A tryptophan marks this binding site on a pseudouridine synthase from Gammaproteobacteria. It lies among phenylalanine, valine and methionine side chains in a largely hydrophobic, helical surface, bordered by an arginine and by loops. The binder is an 87-residue miniprotein. All structures and binding effects described here come from computation, not from experiment.

Target: MSDDSRQVHRVADSLLNIEIELRRLELWQEDRPAPEAFQSTQPFCIDTMTFPQWLQFVFLERMAMMVEAGEPLPSISGIAPMVEEHFRGLPQSGRQLQAALEEMDRLLTGEGQ

Starting binder: HMSKKGKKKLIKTMFAGFQFQALILMEALEEADDKEKKKLKKDFMDQLEDFADEAREILGDEDDDESKELLEQIDEFVDEYKKLFNQ

A model of the two together, with the target as the first chain:
Amino acid sequence: MSDDSRQVHRVADSLLNIEIELRRLELWQEDRPAPEAFQSTQPFCIDTMTFPQWLQFVFLERMAMMVEAGEPLPSISGIAPMVEEHFRGLPQSGRQLQAALEEMDRLLTGEGQ
Amino acid sequence: HMSKKGKKKLIKTMFAGFQFQALILMEALEEADDKEKKKLKKDFMDQLEDFADEAREILGDEDDDESKELLEQIDEFVDEYKKLFNQ
């Protein structure tokens, strides 16, 4: 049993949890952003997308594609704070979504366990 | 007026944003014509280099290992894409 297989499985579970939280928060949308939105050169496509749209149409899609193709996963962390920014001043809590992204950040840093 | 700990967290988050943006940019480049490729590469590099300059300005004299490592990672990332895009 390989450690890579365990990490991929945990990442796949985390991606599902992120989708579940987006759906629970009613932030999952059916309509895809226009193709021009994906040509942003700014971090998180902040000029063309909301953070939930970025999670759904950029992050989740790209990560799922890497998992399905067996590609090496990126060593990137620090995404969870964007949840806090999105929910600033809103009555709805993003705490469970933030926790899901904190777990993803841990999985992607490559820290032992 | 933001604390140094808060500024470090912001820099880490923005760096993550640039790292993911680079992944989708590479995909967008495959479908762009030569003129749009040149524009996308230039716009990305201009913003990335501005970010790196700001990160160095904010964290450059910090003695802690985390700040030094973060700046080194950012510099390596900038250099990687500079070479890749012939900038």
């Amino acid at each position: 049993m390989s450690d890579d297989s365990r990490q991929v499985h945990r990442v796949a579970d985390s991606l599902l949890n992120i989708e579940i939280e987006l759906r629970r928060l009613e932030l999952w949308q059916e309509d895809r952003p226009a193709p021009e939105a994906f040509q942003s050169t700014q971090p998180f496509c902040i000029d063309t997308m909301t953070f939930p749209q970025w999670l759904q149409f950029v992050f989740l899609e790209r990560m799922a594609m890497m998992v399905e193709a067996g590609e090496p996963l990126p060593s990137i962390s620090g995404i969870a704070p964007m949840v806090e920014e999105h929910f600033r001043g809103l009555p709805q809590s993003g705490r469970q979504l933030q926790a899901a992204l904190e777990e993803m950040d841990r999985l992607l840093t490559g820290e032992g366990q | 007026h933001m604390s140094k700990k808060g500024k470090k967290k912001l820099i880490k988050t923005m760096f993550a944003g640039f790292q993911f943006q680079a992944l989708i940019l590479m995909e967008a480049l495959e479908e762009a014509d030569d003129k749009e490729k040149k524009k996308l590469k230039k716009d990305f590099m201009d913003q990335l280099e501005d970010f790196a300059d700001e990160a160095r300005e904010i964290l450059g004299d910090e003695d802690d290992d985390e700040s030094k490592e973060l700046l080194e990672q950012i510099d390596e990332f900038v250099d990687e894409y500079k070479k890749l895009f012939n900038q």

The binder's first helix lays Phe20 against that tryptophan, the target's Trp54, and pairs Glu27 with the target's Arg62. Its second helix meets the target's Gln39 and Thr41. Each variant is built on the running best and compared with it.

## Variant 1: position 21

Q21A, in the first helix, is expected to help. The binder's Gln21 hydrogen-bonds to the backbone of the target's Ser40 and rests against Thr41 and Gln42, whereas alanine only grazes this loop. The binder's Thr13 gains packing with the target's Gly78, and its Leu23 leaves the target's Met66. These contacts do not readily explain the gain, though the hydrogen bond seems dispensable. Ala21 is carried forward.

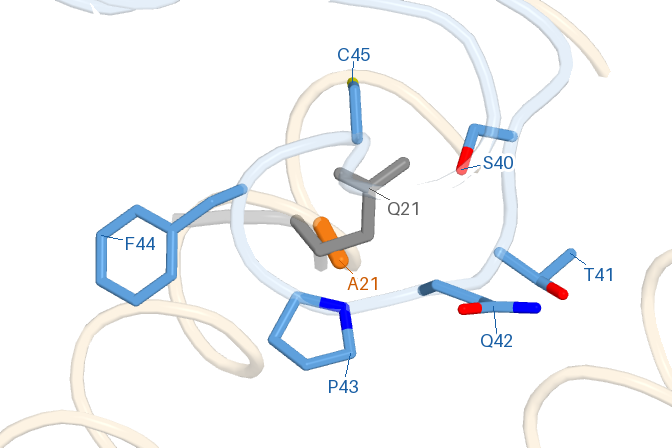
Q21A beside the target's Ser40 to Cys45, with the old side chain in gray, the new one in orange and target residues in blue. These views use one predicted model apiece and draw its polar contacts as dashes; the discussion ignores those that don't recur across predictions.

## Variant 2: positions 20 and 32

Together, F20W and A32V are expected to help. The binder's Phe20 lies against the target's Trp54, Phe59, Met63 and Ile76, and tryptophan keeps these partners while reaching Arg62 and Pro74. Val32, in a binder loop, just brushes the target's Gln39, and the binder's Leu40 gains contact with the target's Thr41. The larger ring plausibly fills the hydrophobic pocket more completely, but neither mutation is tested alone. Both enter the running best.

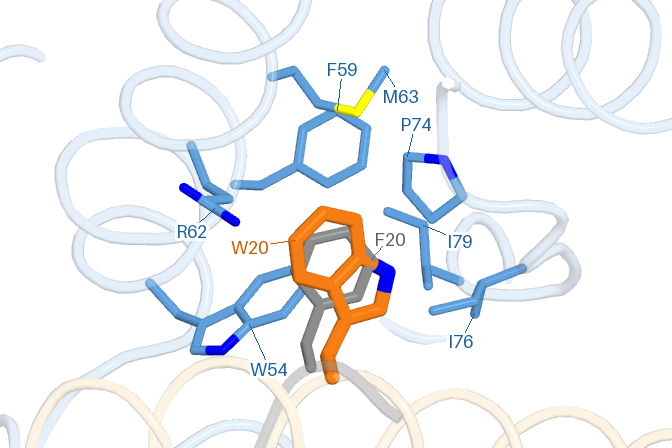
F20W among the target's Trp54, Phe59, Arg62, Met63, Pro74 and Ile76.

## Variant 3: positions 20 and 21

Reverting with W20F and A21Q is expected to hurt. Phenylalanine touches the target's Ile79 but gives up Arg62 and Pro74, while glutamine recovers its hydrogen bond to the target's Ser40 backbone. That bond does not rescue the pair, and either reversal could contribute to the loss. The binder keeps Trp20 and Ala21.

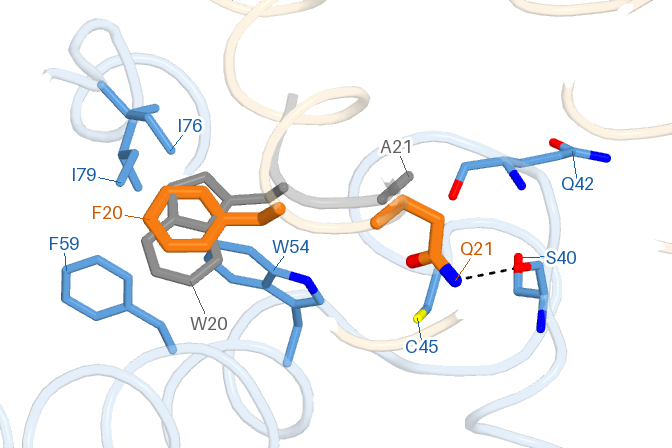
W20F and A21Q with the target's Ser40, Gln42, Trp54, Phe59, Ile76 and Ile79.

## Variant 4: position 9

K9R is expected to make little difference. Like lysine, arginine at this first-helix position leans on the target's Pro81, and it adds a salt bridge to Glu84. An ion pair at the edge of an interface competes with water, which may be why it earns nothing here. Lys9 stays.

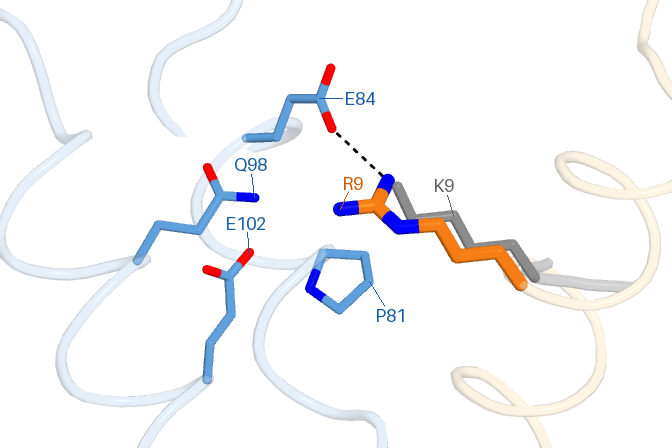
K9R near the target's Pro81 and Glu84.

## Variant 5: position 17

G17I is expected to hurt badly. The binder's Gly17, in the first helix, lies in light contact with the target's Pro43 and Phe44. With isoleucine there, the complex can no longer be modelled reliably. The likely reason is space: glycine lets the helix approach the loop closely, and a bulky side chain would crowd it. Gly17 is retained.

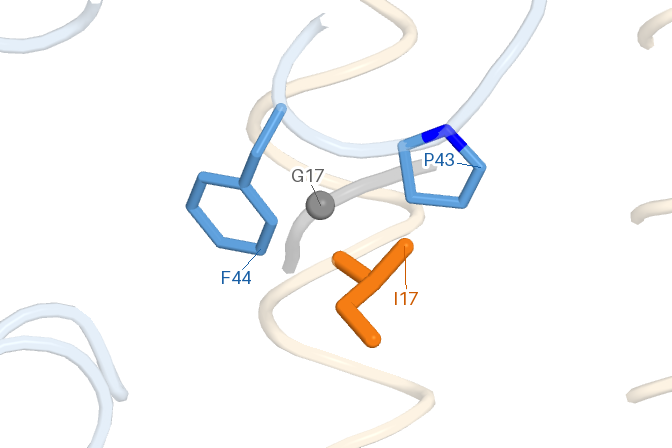
G17I opposite the target's Pro43 and Phe44.

## Variant 6: positions 27 and 43

The pair E27G and D43F is expected to hurt severely. Glycine removes the binder's salt bridge to the target's Arg62, while Phe43, in the second helix, touches the target's Thr41 just as aspartate does. The lost charge pair is a natural suspect, although glycine can also destabilize a helix, and the phenylalanine may carry its own cost. Neither is kept.

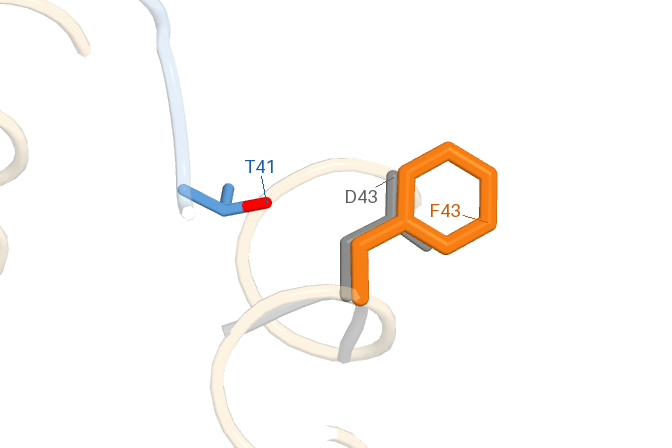
D43F next to the target's Thr41.

## Variant 7: positions 21, 43 and 47

Combining A21Q, D43E and Q47N is expected to leave binding about the same. The binder's Gln21 hydrogen-bonds to the backbone of the target's Ser40 and Cys45, and its Glu43 maintains contact with the target's Thr41. Asn47, in the second helix, retains glutamine's hydrogen bond to that threonine and adds a bond to its backbone. Given Variant 1, a cost at position 21 may be offsetting a gain elsewhere. The running best is unchanged.

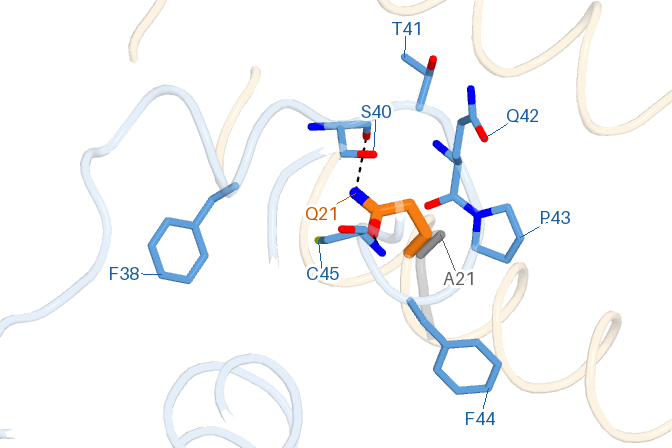
A21Q along the target's Ser40, Thr41, Gln42 and Cys45.

## Variant 8: position 19

Q19G is expected to be roughly neutral. The binder's Gln19 rests on the target's Ile76, and glycine gives up that contact. The binder's Trp20 also loses Ile76, but its Phe15 takes it up, while its Ala16 and Ile24 reach the target's Ser77 and Phe38, respectively. Neighbors appear able to compensate. Gln19 remains.

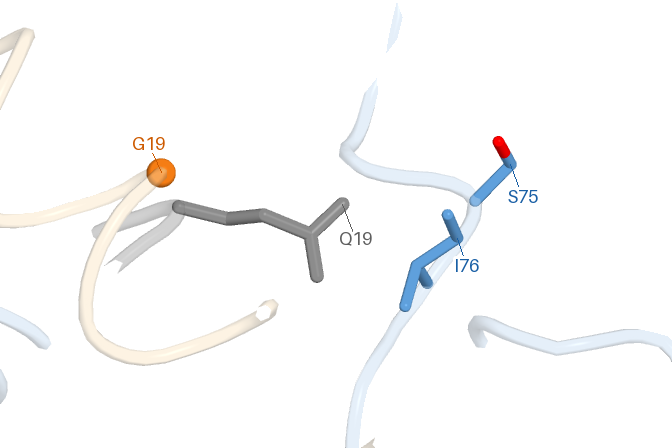
Q19G beside the target's Ser75 and Ile76.

## Variant 9: position 18

Little change is expected from F18Y. Either ring on the binder's first helix lies against the target's Pro43, a common pairing of aromatic and proline. The added hydroxyl finds no target partner, which fits the flat result. Phe18 stays.

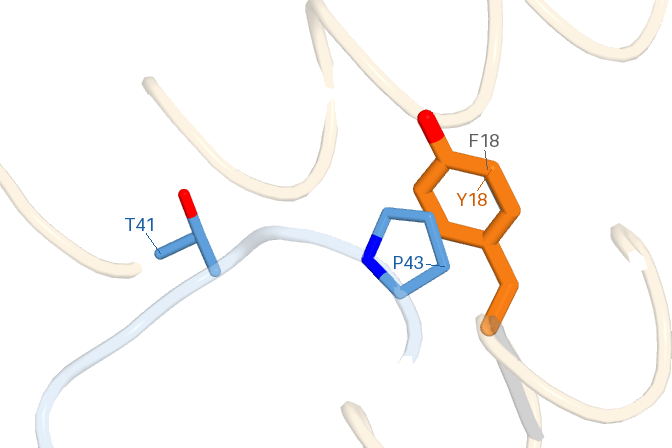
F18Y with the target's Thr41 and Pro43.

## Variant 10: positions 12, 40 and 44

K12S, L40F and F44L together are expected to have no clear effect. Ser12, like the lysine it replaces, only skims the target near Ser77. On the binder's second helix, Phe40 extends from the target's Thr41 to Gln39, and Leu44 preserves contact with Thr41. Although further contacts appear along the first helix, none of this yields a net gain, suggesting some latitude in hydrophobic size beside the threonine. The mutations are set aside.

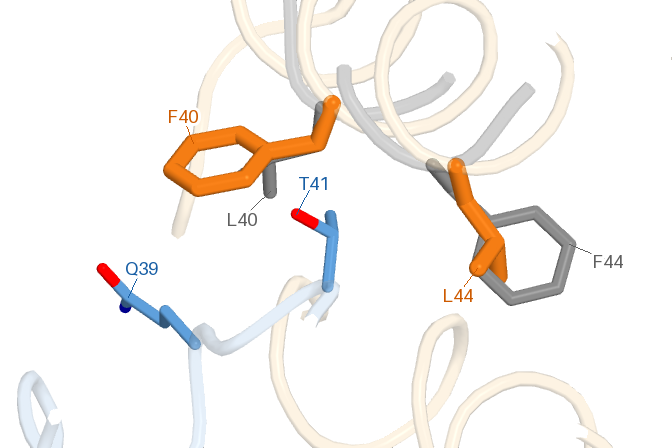
L40F and F44L facing the target's Gln39 and Thr41.

## Variant 11: positions 9, 17 and 18

The combination of K9W, G17R and F18I is expected to hurt greatly. The original binder residues meet the target's Pro81, Pro43 and Phe44, but the variant has no dependable placement from which to read new contacts. Crowding by Arg17 would agree with Variant 5, though the other mutations may contribute. All are dropped.

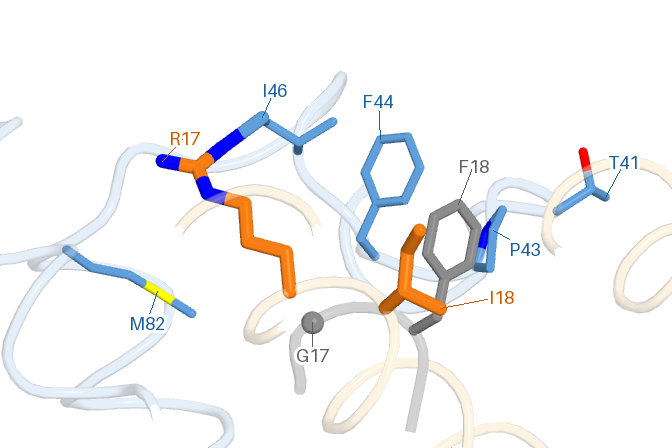
G17R and F18I near the target's Thr41, Pro43, Phe44, Ile46 and Met82.

## Variant 12: positions 28, 36 and 47

A28V, E36K and Q47N are jointly expected to help. Val28, on the binder's first helix, lies against the target's Gln39 as alanine does. On the second helix, Lys36 hydrogen-bonds to Gln39, which glutamate scarcely reaches, and Asn47 adds a backbone hydrogen bond to the existing bond with the target's Thr41. The binder's Leu40 loses contact with that threonine. Better polar pairing along this edge is a plausible explanation, but no single mutation can be credited. All three are carried forward.

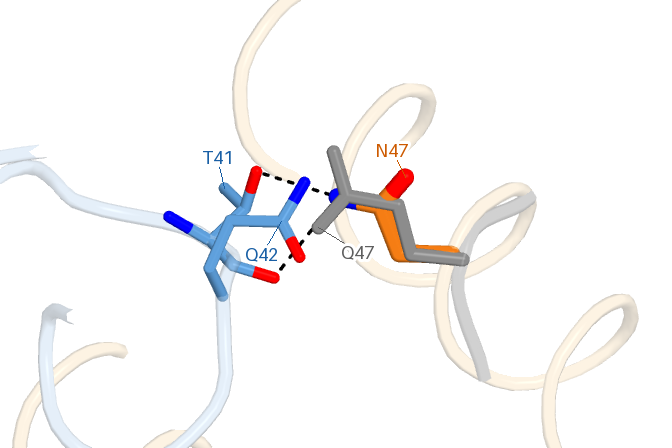
Q47N beside the target's Thr41 and Gln42.

## Variant 13: position 27

E27D is expected to matter little. The binder's Glu27 both lies along the target's Arg62 and forms a salt bridge with it, while the shorter aspartate keeps only the salt bridge. Read alongside Variant 6, this suggests that charge counts for more than length. Glu27 is retained.

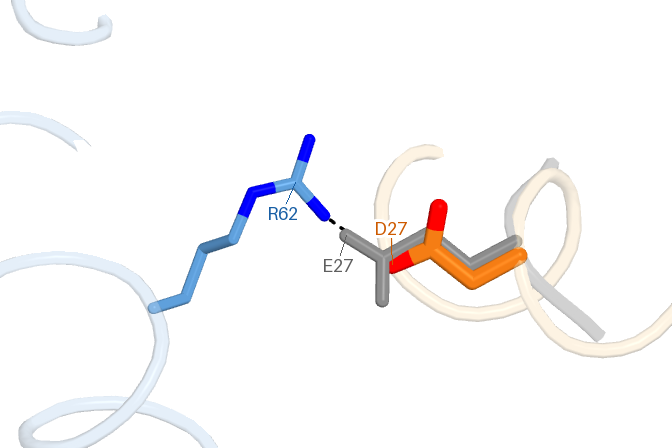
E27D opposite the target's Arg62.

## Variant 14: positions 13 and 20

Pairing T13I with W20F is expected to hurt a great deal. The binder's Thr13 nestles against the target's Phe44 and Met82 and hydrogen-bonds to the Gly78 backbone. Isoleucine keeps the packing and adds Pro81, but has no hydroxyl for that bond. Phe20 again loses the target's Arg62 and Pro74. The drop exceeds that of Variant 3, hinting that the threonine matters too, though the backgrounds differ. Neither mutation is adopted.

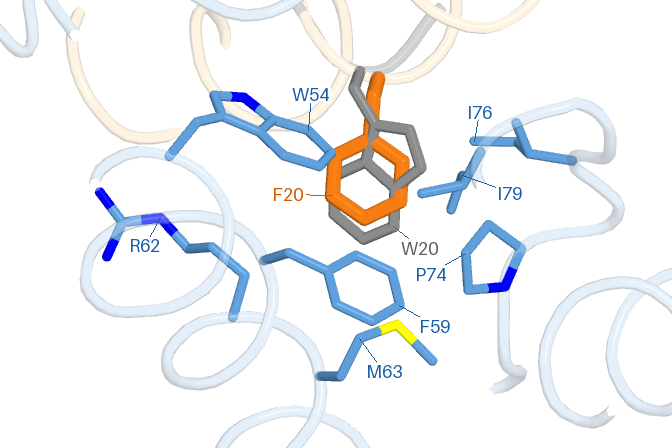
W20F among the target's Trp54, Phe59, Arg62, Met63, Pro74 and Ile76.

## Variant 15: positions 9, 44 and 47

Taken together, K9W, F44L and N47H are expected to hurt. The binder's Trp9 still meets the target's Pro81, and its Leu44 still meets Thr41. His47 preserves asparagine's hydrogen bonds to the target's Thr41 and adds a bond to Gln42. With the contacts maintained or extended, they offer no explanation for the loss. The running best stands.

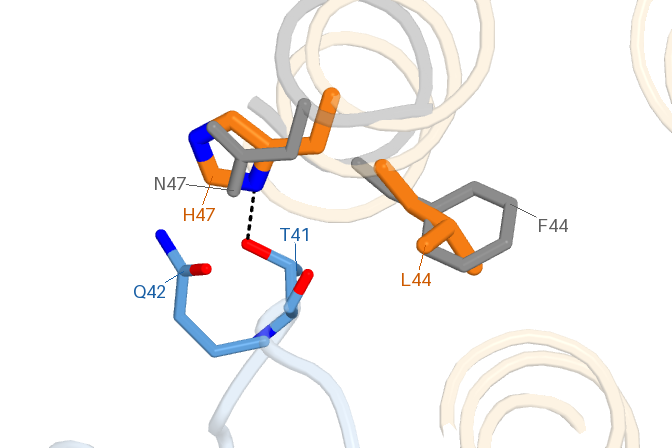
N47H and F44L near the target's Thr41 and Gln42.

## Variant 16: positions 23 and 27

No appreciable change is expected from L23M with E27D. In the binder's first helix, methionine keeps leucine's contact with the target's Pro74 and also reaches Arg62, while Asp27 holds the salt bridge. Either hydrophobic side chain seems adequate at this rim of the pocket. Leu23 and Glu27 stay.

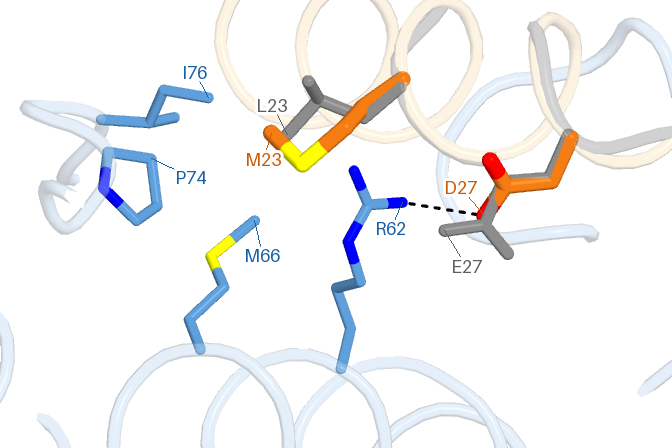
L23M and E27D with the target's Arg62, Met66, Pro74 and Ile76.

## Variant 17: position 9

K9R, now on the updated running best, is again expected to be neutral. Arginine touches the target's Pro81 as lysine does, this time without the salt bridge to Glu84. The same outcome with and without that bridge suggests it contributes little. Lys9 is kept.

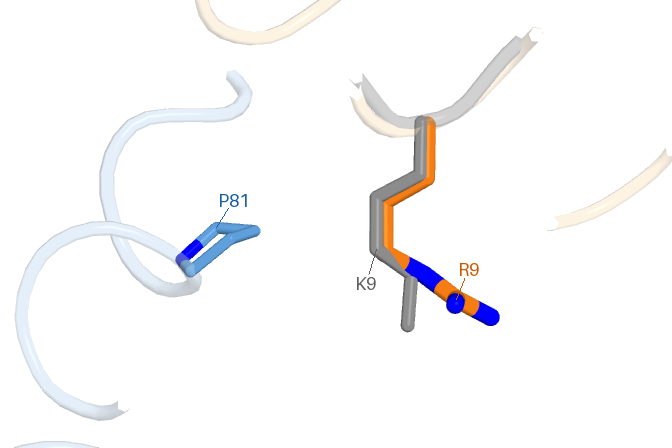
K9R against the target's Pro81.

## Variant 18: positions 4 and 27

K4L with E27D is expected to neither help nor hurt. Position 4, near the start of the binder's first helix, makes no lasting target contact as lysine or leucine, and Asp27 once more pairs with the target's Arg62. The interface is nearly unaltered, and neither mutation is taken up.

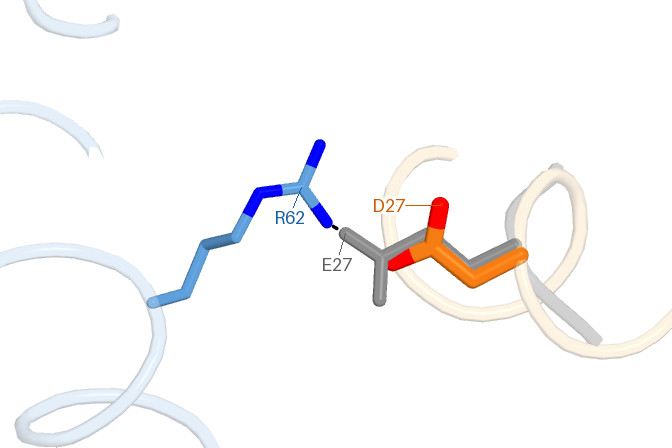
E27D alongside the target's Arg62.

## Variant 19: positions 17, 27 and 44

G17L, E27D and F44Y in combination are expected to hurt substantially. The binder's Leu17 presses on the target's Pro43 and Phe44, while its Asp27 and Tyr44 keep the target's Arg62 and Thr41 as partners. Nearby, the binder's Thr13 loses the target's Phe44, and its Gln19 and Trp20 lose Ile76, with Trp20 gaining Ile79 and a hydrogen bond to the Ser75 backbone. Since E27D alone is neutral and G17I alone is damaging, leucine probably wedges the helix out of place, though Tyr44 is not cleared. The variant is discarded.

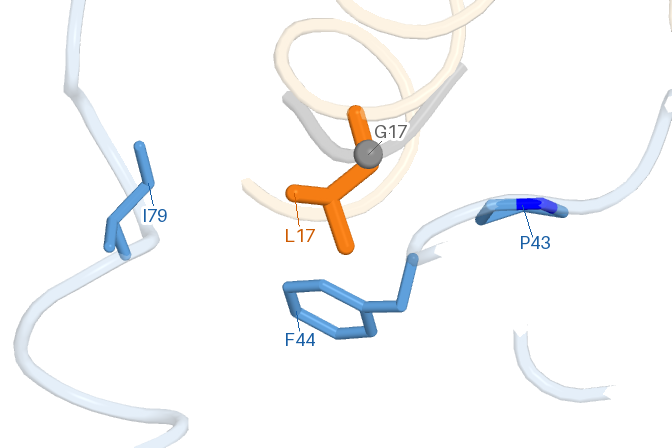
G17L with the target's Pro43, Phe44 and Ile79.

## The final design

The best design overall is Variant 12, carrying F20W, Q21A, A28V, A32V, E36K and Q47N. It is predicted to bind far better than the starting binder, and its interface is modelled with confidence.

Final binder: HMSKKGKKKLIKTMFAGFQWAALILMEVLEEVDDKKKKKLKKDFMDNLEDFADEAREILGDEDDDESKELLEQIDEFVDEYKKLFNQ

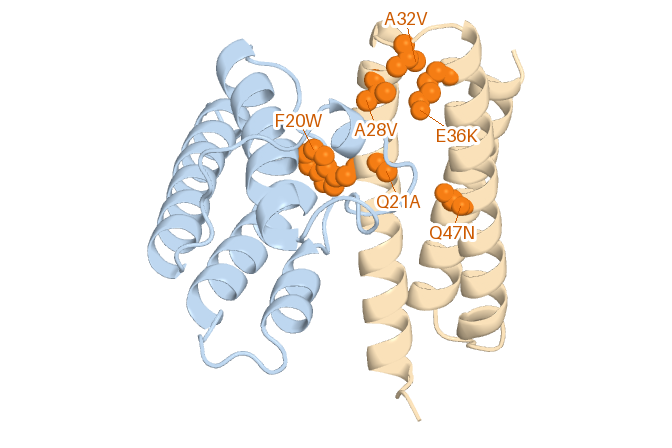
The whole final complex, with the target in pale blue, the binder in pale orange and side chains that differ from the start as orange spheres.

## What this target wants

The predictions favor a binder whose first helix sets a large aromatic residue, Trp20, into the pocket formed by the target's Trp54, Phe59, Arg62, Met63, Pro74 and Ile76. Around it, they favor hydrophobic residues at binder positions 23 and 24, against the target's Pro74 and Val58, and an acid at position 27, glutamate or aspartate, for Arg62. Toward the target's Ser40 to Phe44 loop, the preference is for small residues: glycine at binder position 17 and alanine at 21, beside an aromatic ring at 18. The binder's Thr13 appears worth keeping for its mix of packing and backbone hydrogen bonding.

On the second helix, the favored design offers Lys36 to the target's Gln39 and Asn47 to its Thr41, although their benefit is seen only as a set with Val28. Binder positions 9, 19, 40 and 44 tolerate some substitution.

Above all, the predictions argue against bulk at binder position 17. They also disfavor the combinations that remove the acid at 27 or shrink the ring at 20, especially when the hydroxyl at 13 goes too. Extra contacts alone are a poor guide, since several variants add them with no predicted gain in binding.